Student: A phenylalanine sits where a helix gives way to a glycine-proline-glycine loop in our target, a CdiI immunity protein domain-containing protein from Luteibacter. The binder is an antibody Fv.

Target: MNEQLVRALIDVCVFLEYSGDDVIEPDAAVKAFEDLAATLQSAEPSVQRELRSEISRQASSFGPGTSSFVEHLADHIGLHGAE

Starting binder: VH: EVQLVQSGPELKKPGASVKVSCKASGYTFTKRALNWVRQAPGQGLEWMGWIDLETGKPTYADDFKGRFVFSLDTSVSTAYLQISSLKAEDTAVYYCERYILTSNWGQGTLVTVSS VL: DIQVTQSPSSLSASVGDRVTITCITSTDILFGLNWYQQKPGKVPKLLISGASRLQPGVPSRFSGSGSGTDFTLTISSLQPEDVATYYCLQERGDTATFGQGTKVEIK

In silico complex, binder last:
Amino acid sequence: MNEQLVRALIDVCVFLEYSGDDVIEPDAAVKAFEDLAATLQSAEPSVQRELRSEISRQASSFGPGTSSFVEHLADHIGLHGAE
Amino acid sequence: EVQLVQSGPELKKPGASVKVSCKASGYTFTKRALNWVRQAPGQGLEWMGWIDLETGKPTYADDFKGRFVFSLDTSVSTAYLQISSLKAEDTAVYYCERYILTSNWGQGTLVTVSS
Amino acid sequence: DIQVTQSPSSLSASVGDRVTITCITSTDILFGLNWYQQKPGKVPKLLISGASRLQPGVPSRFSGSGSGTDFTLTISSLQPEDVATYYCLQERGDTATFGQGTKVEIK
């Protein structure tokens, strides 16, 4: 799994979660996240498990507050491979 | 726009206490982390720790465990740094800072501790 | 806490010079390193997040690179307004550490 592609995905998810209403309308942010999640859920189960693993690996590289969001991001997306 | 406005400068004697405030405006206060950073005169930046704005739980860097207390009053969108038993080496500018998407710094609060 | 060694502590260069500042961490932090600029009398300003992500409004002459333990801030062509002290900030989970700073001056 390409590290930079996963980081870009995480960065977009962080943007959608934490943007203020003056940056992105809340319902639009929810829609974008749901569409992103649906696309990722259509990937092969093995790809989803690899993605979950890499998201978890990168979570600690984010600072206070954000690292917790990233740590649980794969669950928010609904990826395969939750214990 | 997000703004962090800190309380004014403080002049204190050794052994006293001080409470620095950091008031946020421009968005929902409780969704993000707030960091505290110290800079002694002519010295570098020191990360002191952070407070979780949703839970009120503080985390301190090792050198700041003890006399330093972070707290919140969410009803007025304000974070606080309290320093007890002030020492001369506590003389510094104290910043609050928020970073998730962009970095926003308060203007700094100079605390001077002198006899 | 993770140790951070920033070098050099100061440098003097001419306008147009390429400037390189380095931070080395005691343990692998992947990309959890940010770069700040502080001009005299001013609050610090974030330039680079996550090792290489240039912040909005920051001139493209600034770039960051590295991962793991060895990180670099580069100013491709130093300008007079770049006179400042630069700090790296290492982040890992719930903790962070600033480097000692690098004072950049024009010769």

How do they meet?

Tutor: All structures and outcomes here are computed, not measured. Numbering is sequential along each chain. That phenylalanine is target F62, and light-chain F31 rests against it and target R7, Q58 and S61. Heavy-chain L101 covers target V14, F15 and S19. Each variant is built on the best design so far, the template.

Student: Consider heavy-chain W50->F with light-chain F31->Y and R53->S. Do they raise, lower or preserve binding?

Tutor: They roughly preserve predicted binding, so the template stays. Light-chain Y31 trades its packing for a hydrogen bond to target E3, and S53 loses the salt bridge to target D11. Heavy-chain F50 touches target P64 but no longer G65. Heavy-chain K31 may compensate by newly pairing with target E17 and touching Y18.

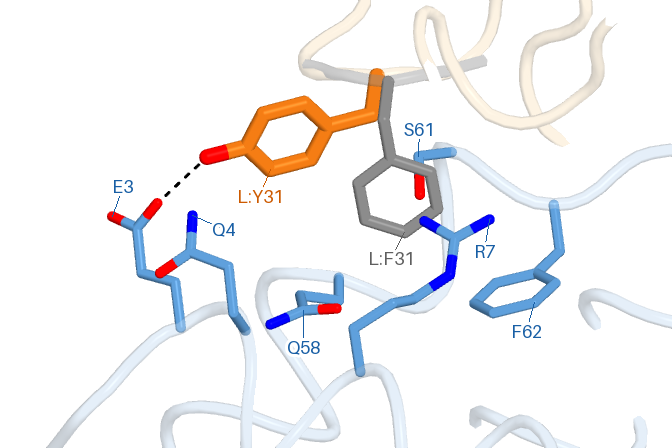
Light-chain F31->Y, old side chain gray and new orange, with target residues including E3, R7 and F62 in blue. Each close-up shows one of several predicted models, with close polar atoms joined by dashes; the discussion ignores those that don't recur across predictions.

Student: After heavy-chain L101->V and light-chain F31->I, does binding go down?

Tutor: Yes, predicted binding goes down sharply. The original side chains supply broad packing, which smaller, beta-branched ones may fail to reproduce. No reliable pose emerges to confirm that.

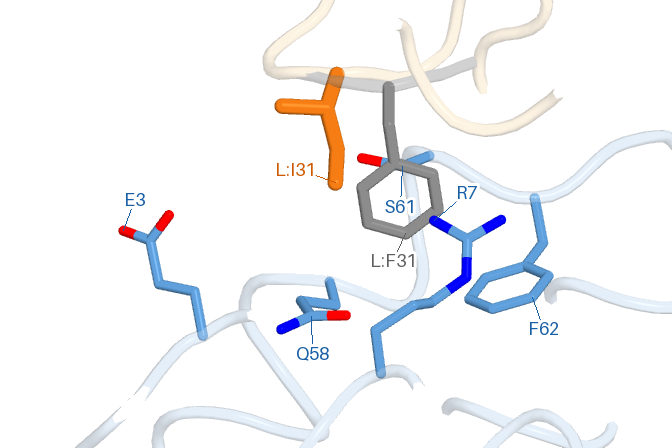
Light-chain F31->I beside target R7, Q58, S61 and F62.

Student: Where does light-chain L30->W with F31->M stand relative to the template?

Tutor: Behind it in predicted binding. A bulky ring replaces the leucine lying against target R57 and S61, while its neighbour loses a ring. The new contacts are uncertain, and either mutation could be responsible.

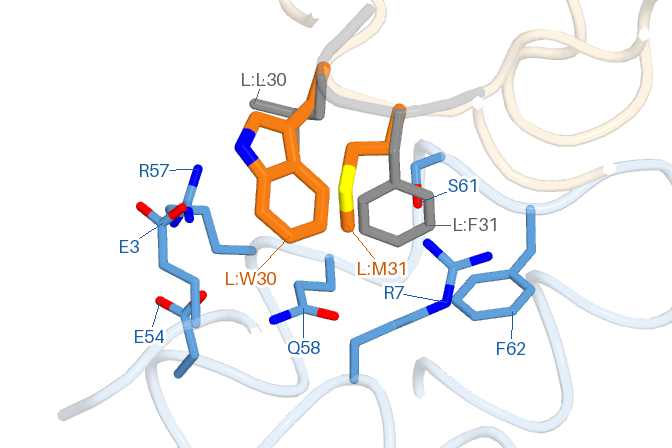
Light-chain L30->W and F31->M beside target R57, Q58, S61 and F62.

Student: Consider light-chain R92->S. What happens to binding?

Tutor: Predicted binding rises greatly, and this becomes the template. The CDR-L3 arginine leans on target S60, whereas serine only grazes it. The contacts don't explain the gain; perhaps a long, charged side chain without a salt-bridge partner costs more than it contributes.

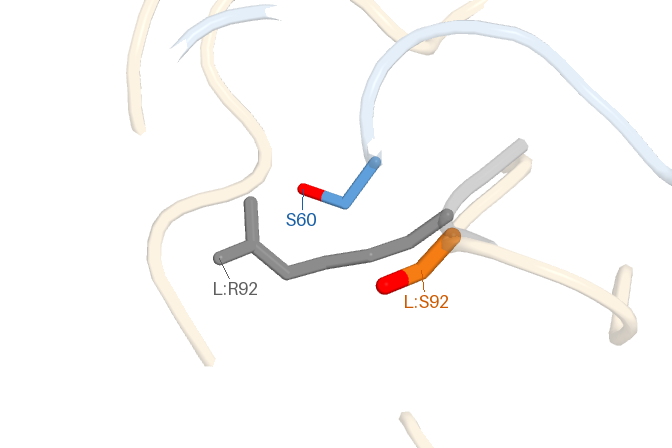
Light-chain R92->S beside target S60.

Student: After light-chain G50->L and E91->M, does binding drop?

Tutor: No, it is predicted to rise, and both mutations enter the template. Light-chain L50 keeps its backbone hydrogen bond to target R7 and adds packing against R7 and F62. Light-chain M91 reaches target P64 as well as G63. Extra nonpolar contact or removal of the acid may help, but the two mutations can't be credited separately.

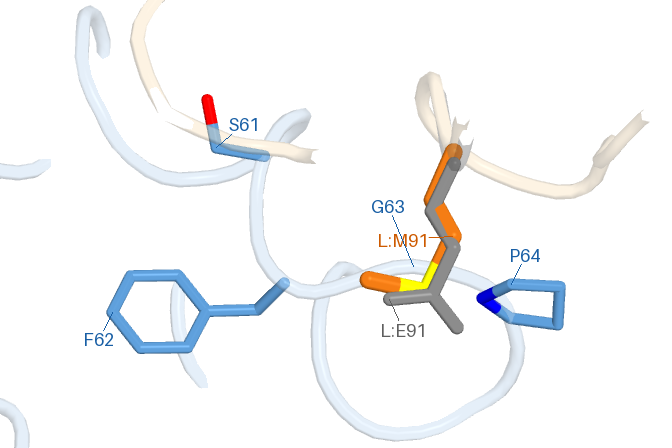
Light-chain E91->M beside target F62, G63 and P64.

Student: Where does the variant with light-chain I29->M, F31->W and R53->S stand?

Tutor: Far behind the template in the predictions, with no dependable pose. In the template, light-chain I29 bonds to target S61 through its backbone, and R53 pairs with target D11. Serine cannot make that salt bridge, and tryptophan may be too large for the phenylalanine's place.

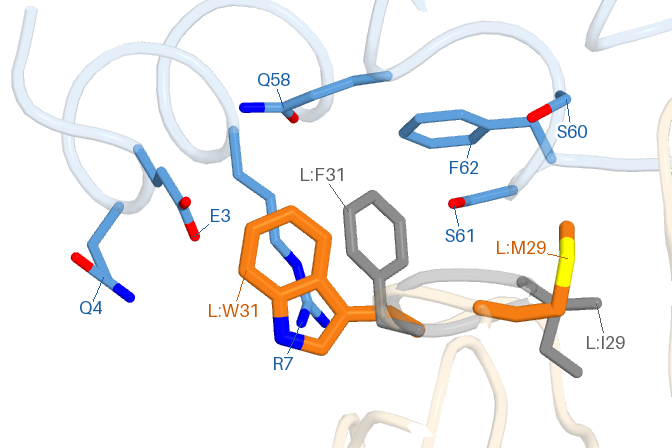
Light-chain F31->W and I29->M beside target R7, Q58, S61 and F62.

Student: Take light-chain F31->R alone. Does it raise, lower or preserve binding?

Tutor: It lowers predicted binding greatly. Arginine forms a salt bridge with target E3, but gives up the ring's packing and brings positive charge close to target R7. Heavy-chain L101 also loses contact with target Y18. The new ion pair apparently cannot repay those costs.

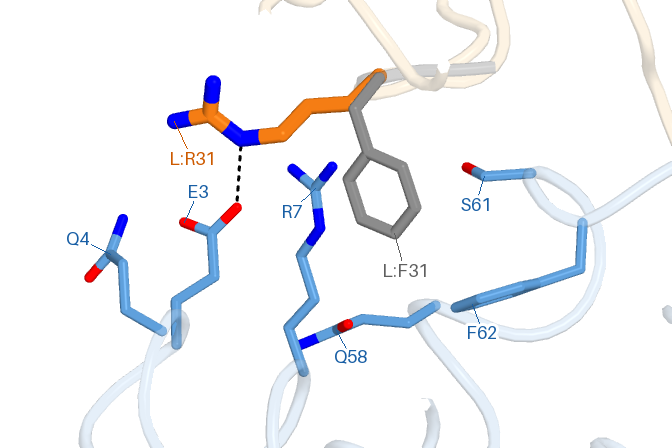
Light-chain F31->R beside target E3, R7 and F62.

Student: With light-chain F31->D and G93->Y, does binding fall?

Tutor: Yes, computed binding falls steeply. Aspartate pairs with target R7 and bonds to S61, while tyrosine keeps glycine's backbone bonds and adds contact with target S60 and E71. Losses seem to outweigh these gains: the phenylalanine's packing, light-chain I29's bond to target S61, and heavy-chain L101's contact with target V14.

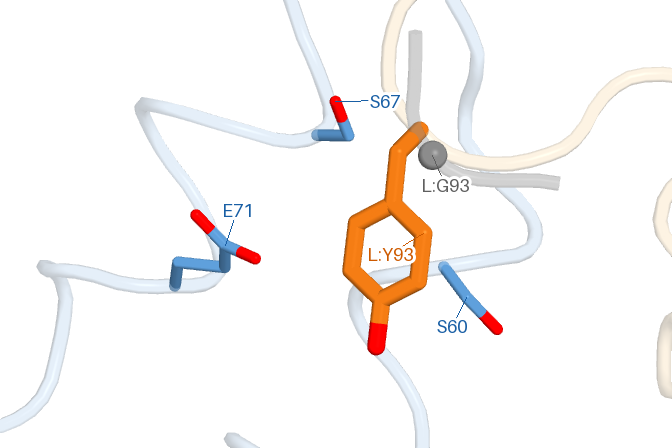
Light-chain G93->Y beside target S60, S67 and E71.

Student: How does heavy-chain Y99->I with light-chain G93->W compare with the template?

Tutor: It is predicted to trail far behind. Heavy-chain Y99 only brushes target F62 and T66, while the light-chain G93 backbone bonds to target S60 and S67. Tryptophan might distort that loop, but the variant's placement is too uncertain to tell.

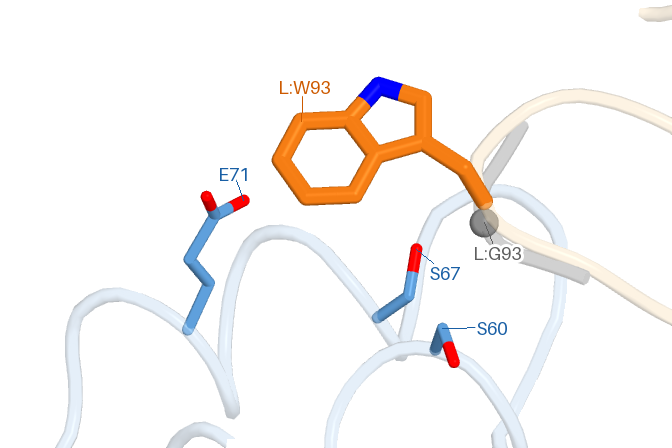
Light-chain G93->W, overlaid on the template's pose, beside target S60, S67 and E71.

Student: Consider heavy-chain Y99->R with light-chain L50->G and S92->R. Which way does binding move?

Tutor: Far down in the prediction, and the binder sits differently. Heavy-chain R99 touches target P64 and bonds to its backbone. Light-chain G50 leaves target R7 and F62 and merely skims H72, while light-chain R92 shifts from target S60 to graze Y18 and G65. Undoing two earlier mutations plausibly contributes.

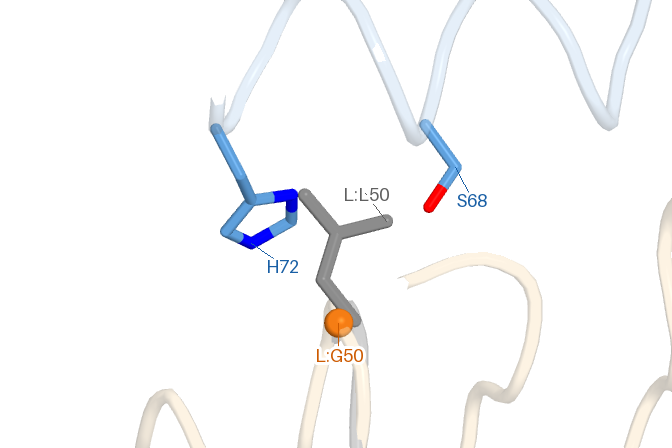
Light-chain L50->G, with the old binder overlaid on the new pose, beside target S68 and H72.

Student: After light-chain L50->Y, G93->W and T95->S, does binding weaken?

Tutor: Yes, it is expected to weaken greatly, and no trustworthy pose appears. Light-chain T95 hardly reaches target P64, so the added rings are likelier suspects. One replaces the leucine against target R7 and F62, the other the glycine beside target S60 and S67.

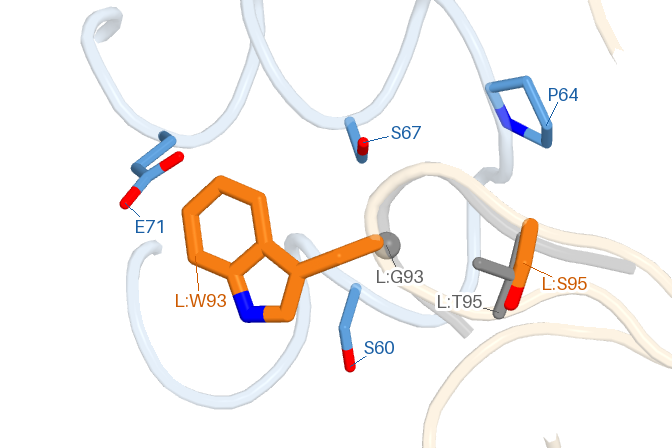
Light-chain G93->W and T95->S, overlaid on the template's pose, beside target S60, P64 and S67.

Student: Where does heavy-chain L101->D with light-chain G32->P and S92->R stand?

Tutor: Far behind in predicted binding, with its contacts unresolved. Aspartate would put charge where leucine covers target V14, F15 and Y18, a largely nonpolar patch. Light-chain G32 and S92 only skim target S61 and S60, though proline's rigidity or the returning arginine could also hurt.

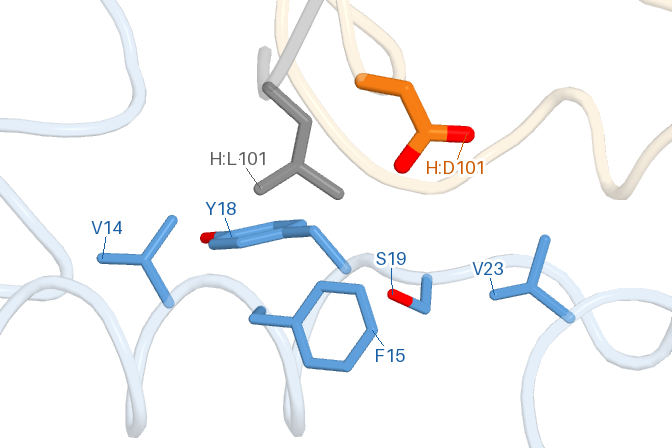
Heavy-chain L101->D, overlaid on the template's pose, beside target V14, F15 and Y18.

Student: Consider heavy-chain L101->E with light-chain L50->W and G93->A. Is binding raised, lowered or preserved?

Tutor: Greatly lowered, by prediction. Glutamate would face that same nonpolar patch, tryptophan could crowd target R7 and F62, and alanine might strain the backbone that bonds to target S60 and S67. Without a reliable pose, these remain inferences.

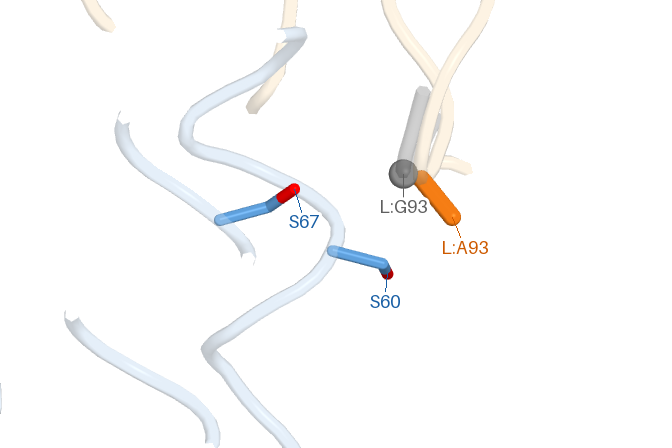
Light-chain G93->A, overlaid on the template's pose, beside target S60 and S67.

Student: After heavy-chain R32->H with light-chain L30->Y and M91->Q, does binding go down?

Tutor: No, predicted binding goes up, and all three join the template. Histidine retains arginine's packing and hydrogen bond at target Y18. Tyrosine keeps leucine's contact with target R57 and Q58, reaches E3, and hydrogen-bonds to E3 and R57. Glutamine exchanges contact with target P64 for bonds to the S61 and F62 backbone, and light-chain F31 gains a backbone bond to target S61. The richer network probably helps, though no mutation is isolated.

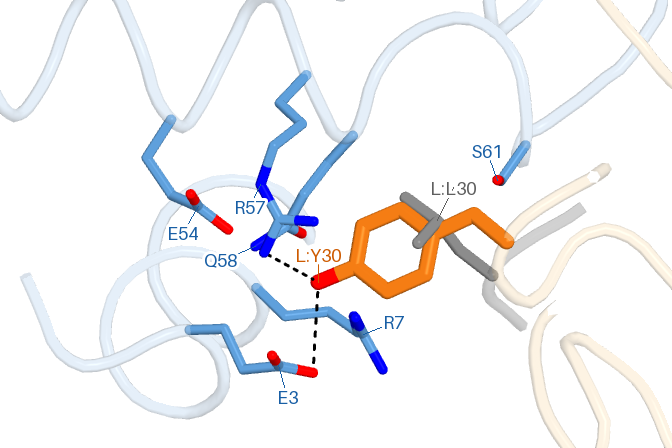
Light-chain L30->Y beside target E3, R57 and Q58.

Student: Where does heavy-chain L101->Y with light-chain F31->H stand against this template?

Tutor: Far behind in modelled binding. Tyrosine leaves target V14, F15 and Y18 and scarcely meets D11. Histidine keeps the backbone bond to target S61 but loses the packing. Light-chain G32 and L50 gain contacts while Y30 and Q91 lose some. A ring alone seems insufficient.

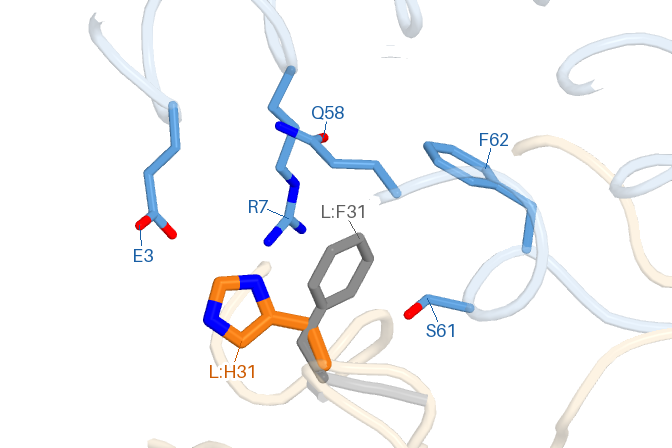
Light-chain F31->H beside target R7, Q58, S61 and F62.

Student: Consider light-chain F31->L and Q91->E. Do they raise, lower or preserve binding?

Tutor: They lower predicted binding sharply. Leucine retains only the backbone bond to target S61. Glutamate still touches target G63 but loses the bonds to the S61 and F62 backbone, probably because it lacks glutamine's amide donor. Light-chain I29 also loses its bond to target S61.

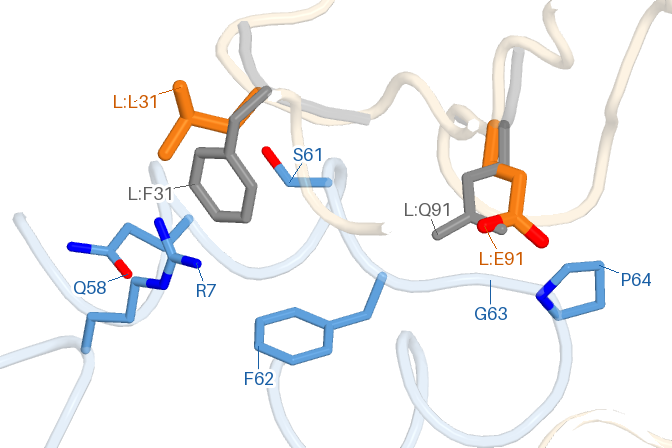
Light-chain Q91->E and F31->L beside target R7, S61, F62 and G63.

Student: Which design is best overall?

Tutor: The one carrying heavy-chain R32->H and light-chain L30->Y, G50->L, E91->Q and R92->S. It is predicted to bind far better than the start, with a confidently modelled interface.

Sequence: VH: EVQLVQSGPELKKPGASVKVSCKASGYTFTKHALNWVRQAPGQGLEWMGWIDLETGKPTYADDFKGRFVFSLDTSVSTAYLQISSLKAEDTAVYYCERYILTSNWGQGTLVTVSS VL: DIQVTQSPSSLSASVGDRVTITCITSTDIYFGLNWYQQKPGKVPKLLISLASRLQPGVPSRFSGSGSGTDFTLTISSLQPEDVATYYCLQQSGDTATFGQGTKVEIK

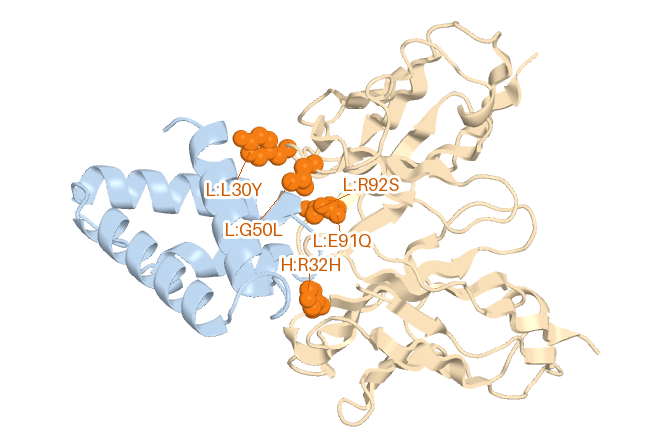
The final complex, target pale blue and binder pale orange, with side chains that differ from the start as orange spheres.

Student: What does this target want from a binder?

Tutor: The predictions favor two nonpolar anchors: light-chain F31 against target R7, Q58, S61 and F62, and heavy-chain L101 against target V14, F15 and Y18. Among variants replacing that phenylalanine, only the one with tyrosine holds level. Every variant replacing that leucine falls far behind, though always with other mutations.

Around the anchors, they favor light-chain tyrosine at 30 and glutamine at 91 for hydrogen bonds, leucine at 50 for packing, and serine over arginine at 92, the only gain traced to one mutation. Light-chain R53 pairs with target D11, and the light-chain G93 backbone bonds to target S60 and S67. Heavy-chain H32 meets target Y18, and heavy-chain W50 covers target P64 and G65.

They disfavor charge at either anchor and, less certainly, large rings at light-chain 93. A new salt bridge at light-chain 31 is not predicted to make up for lost packing.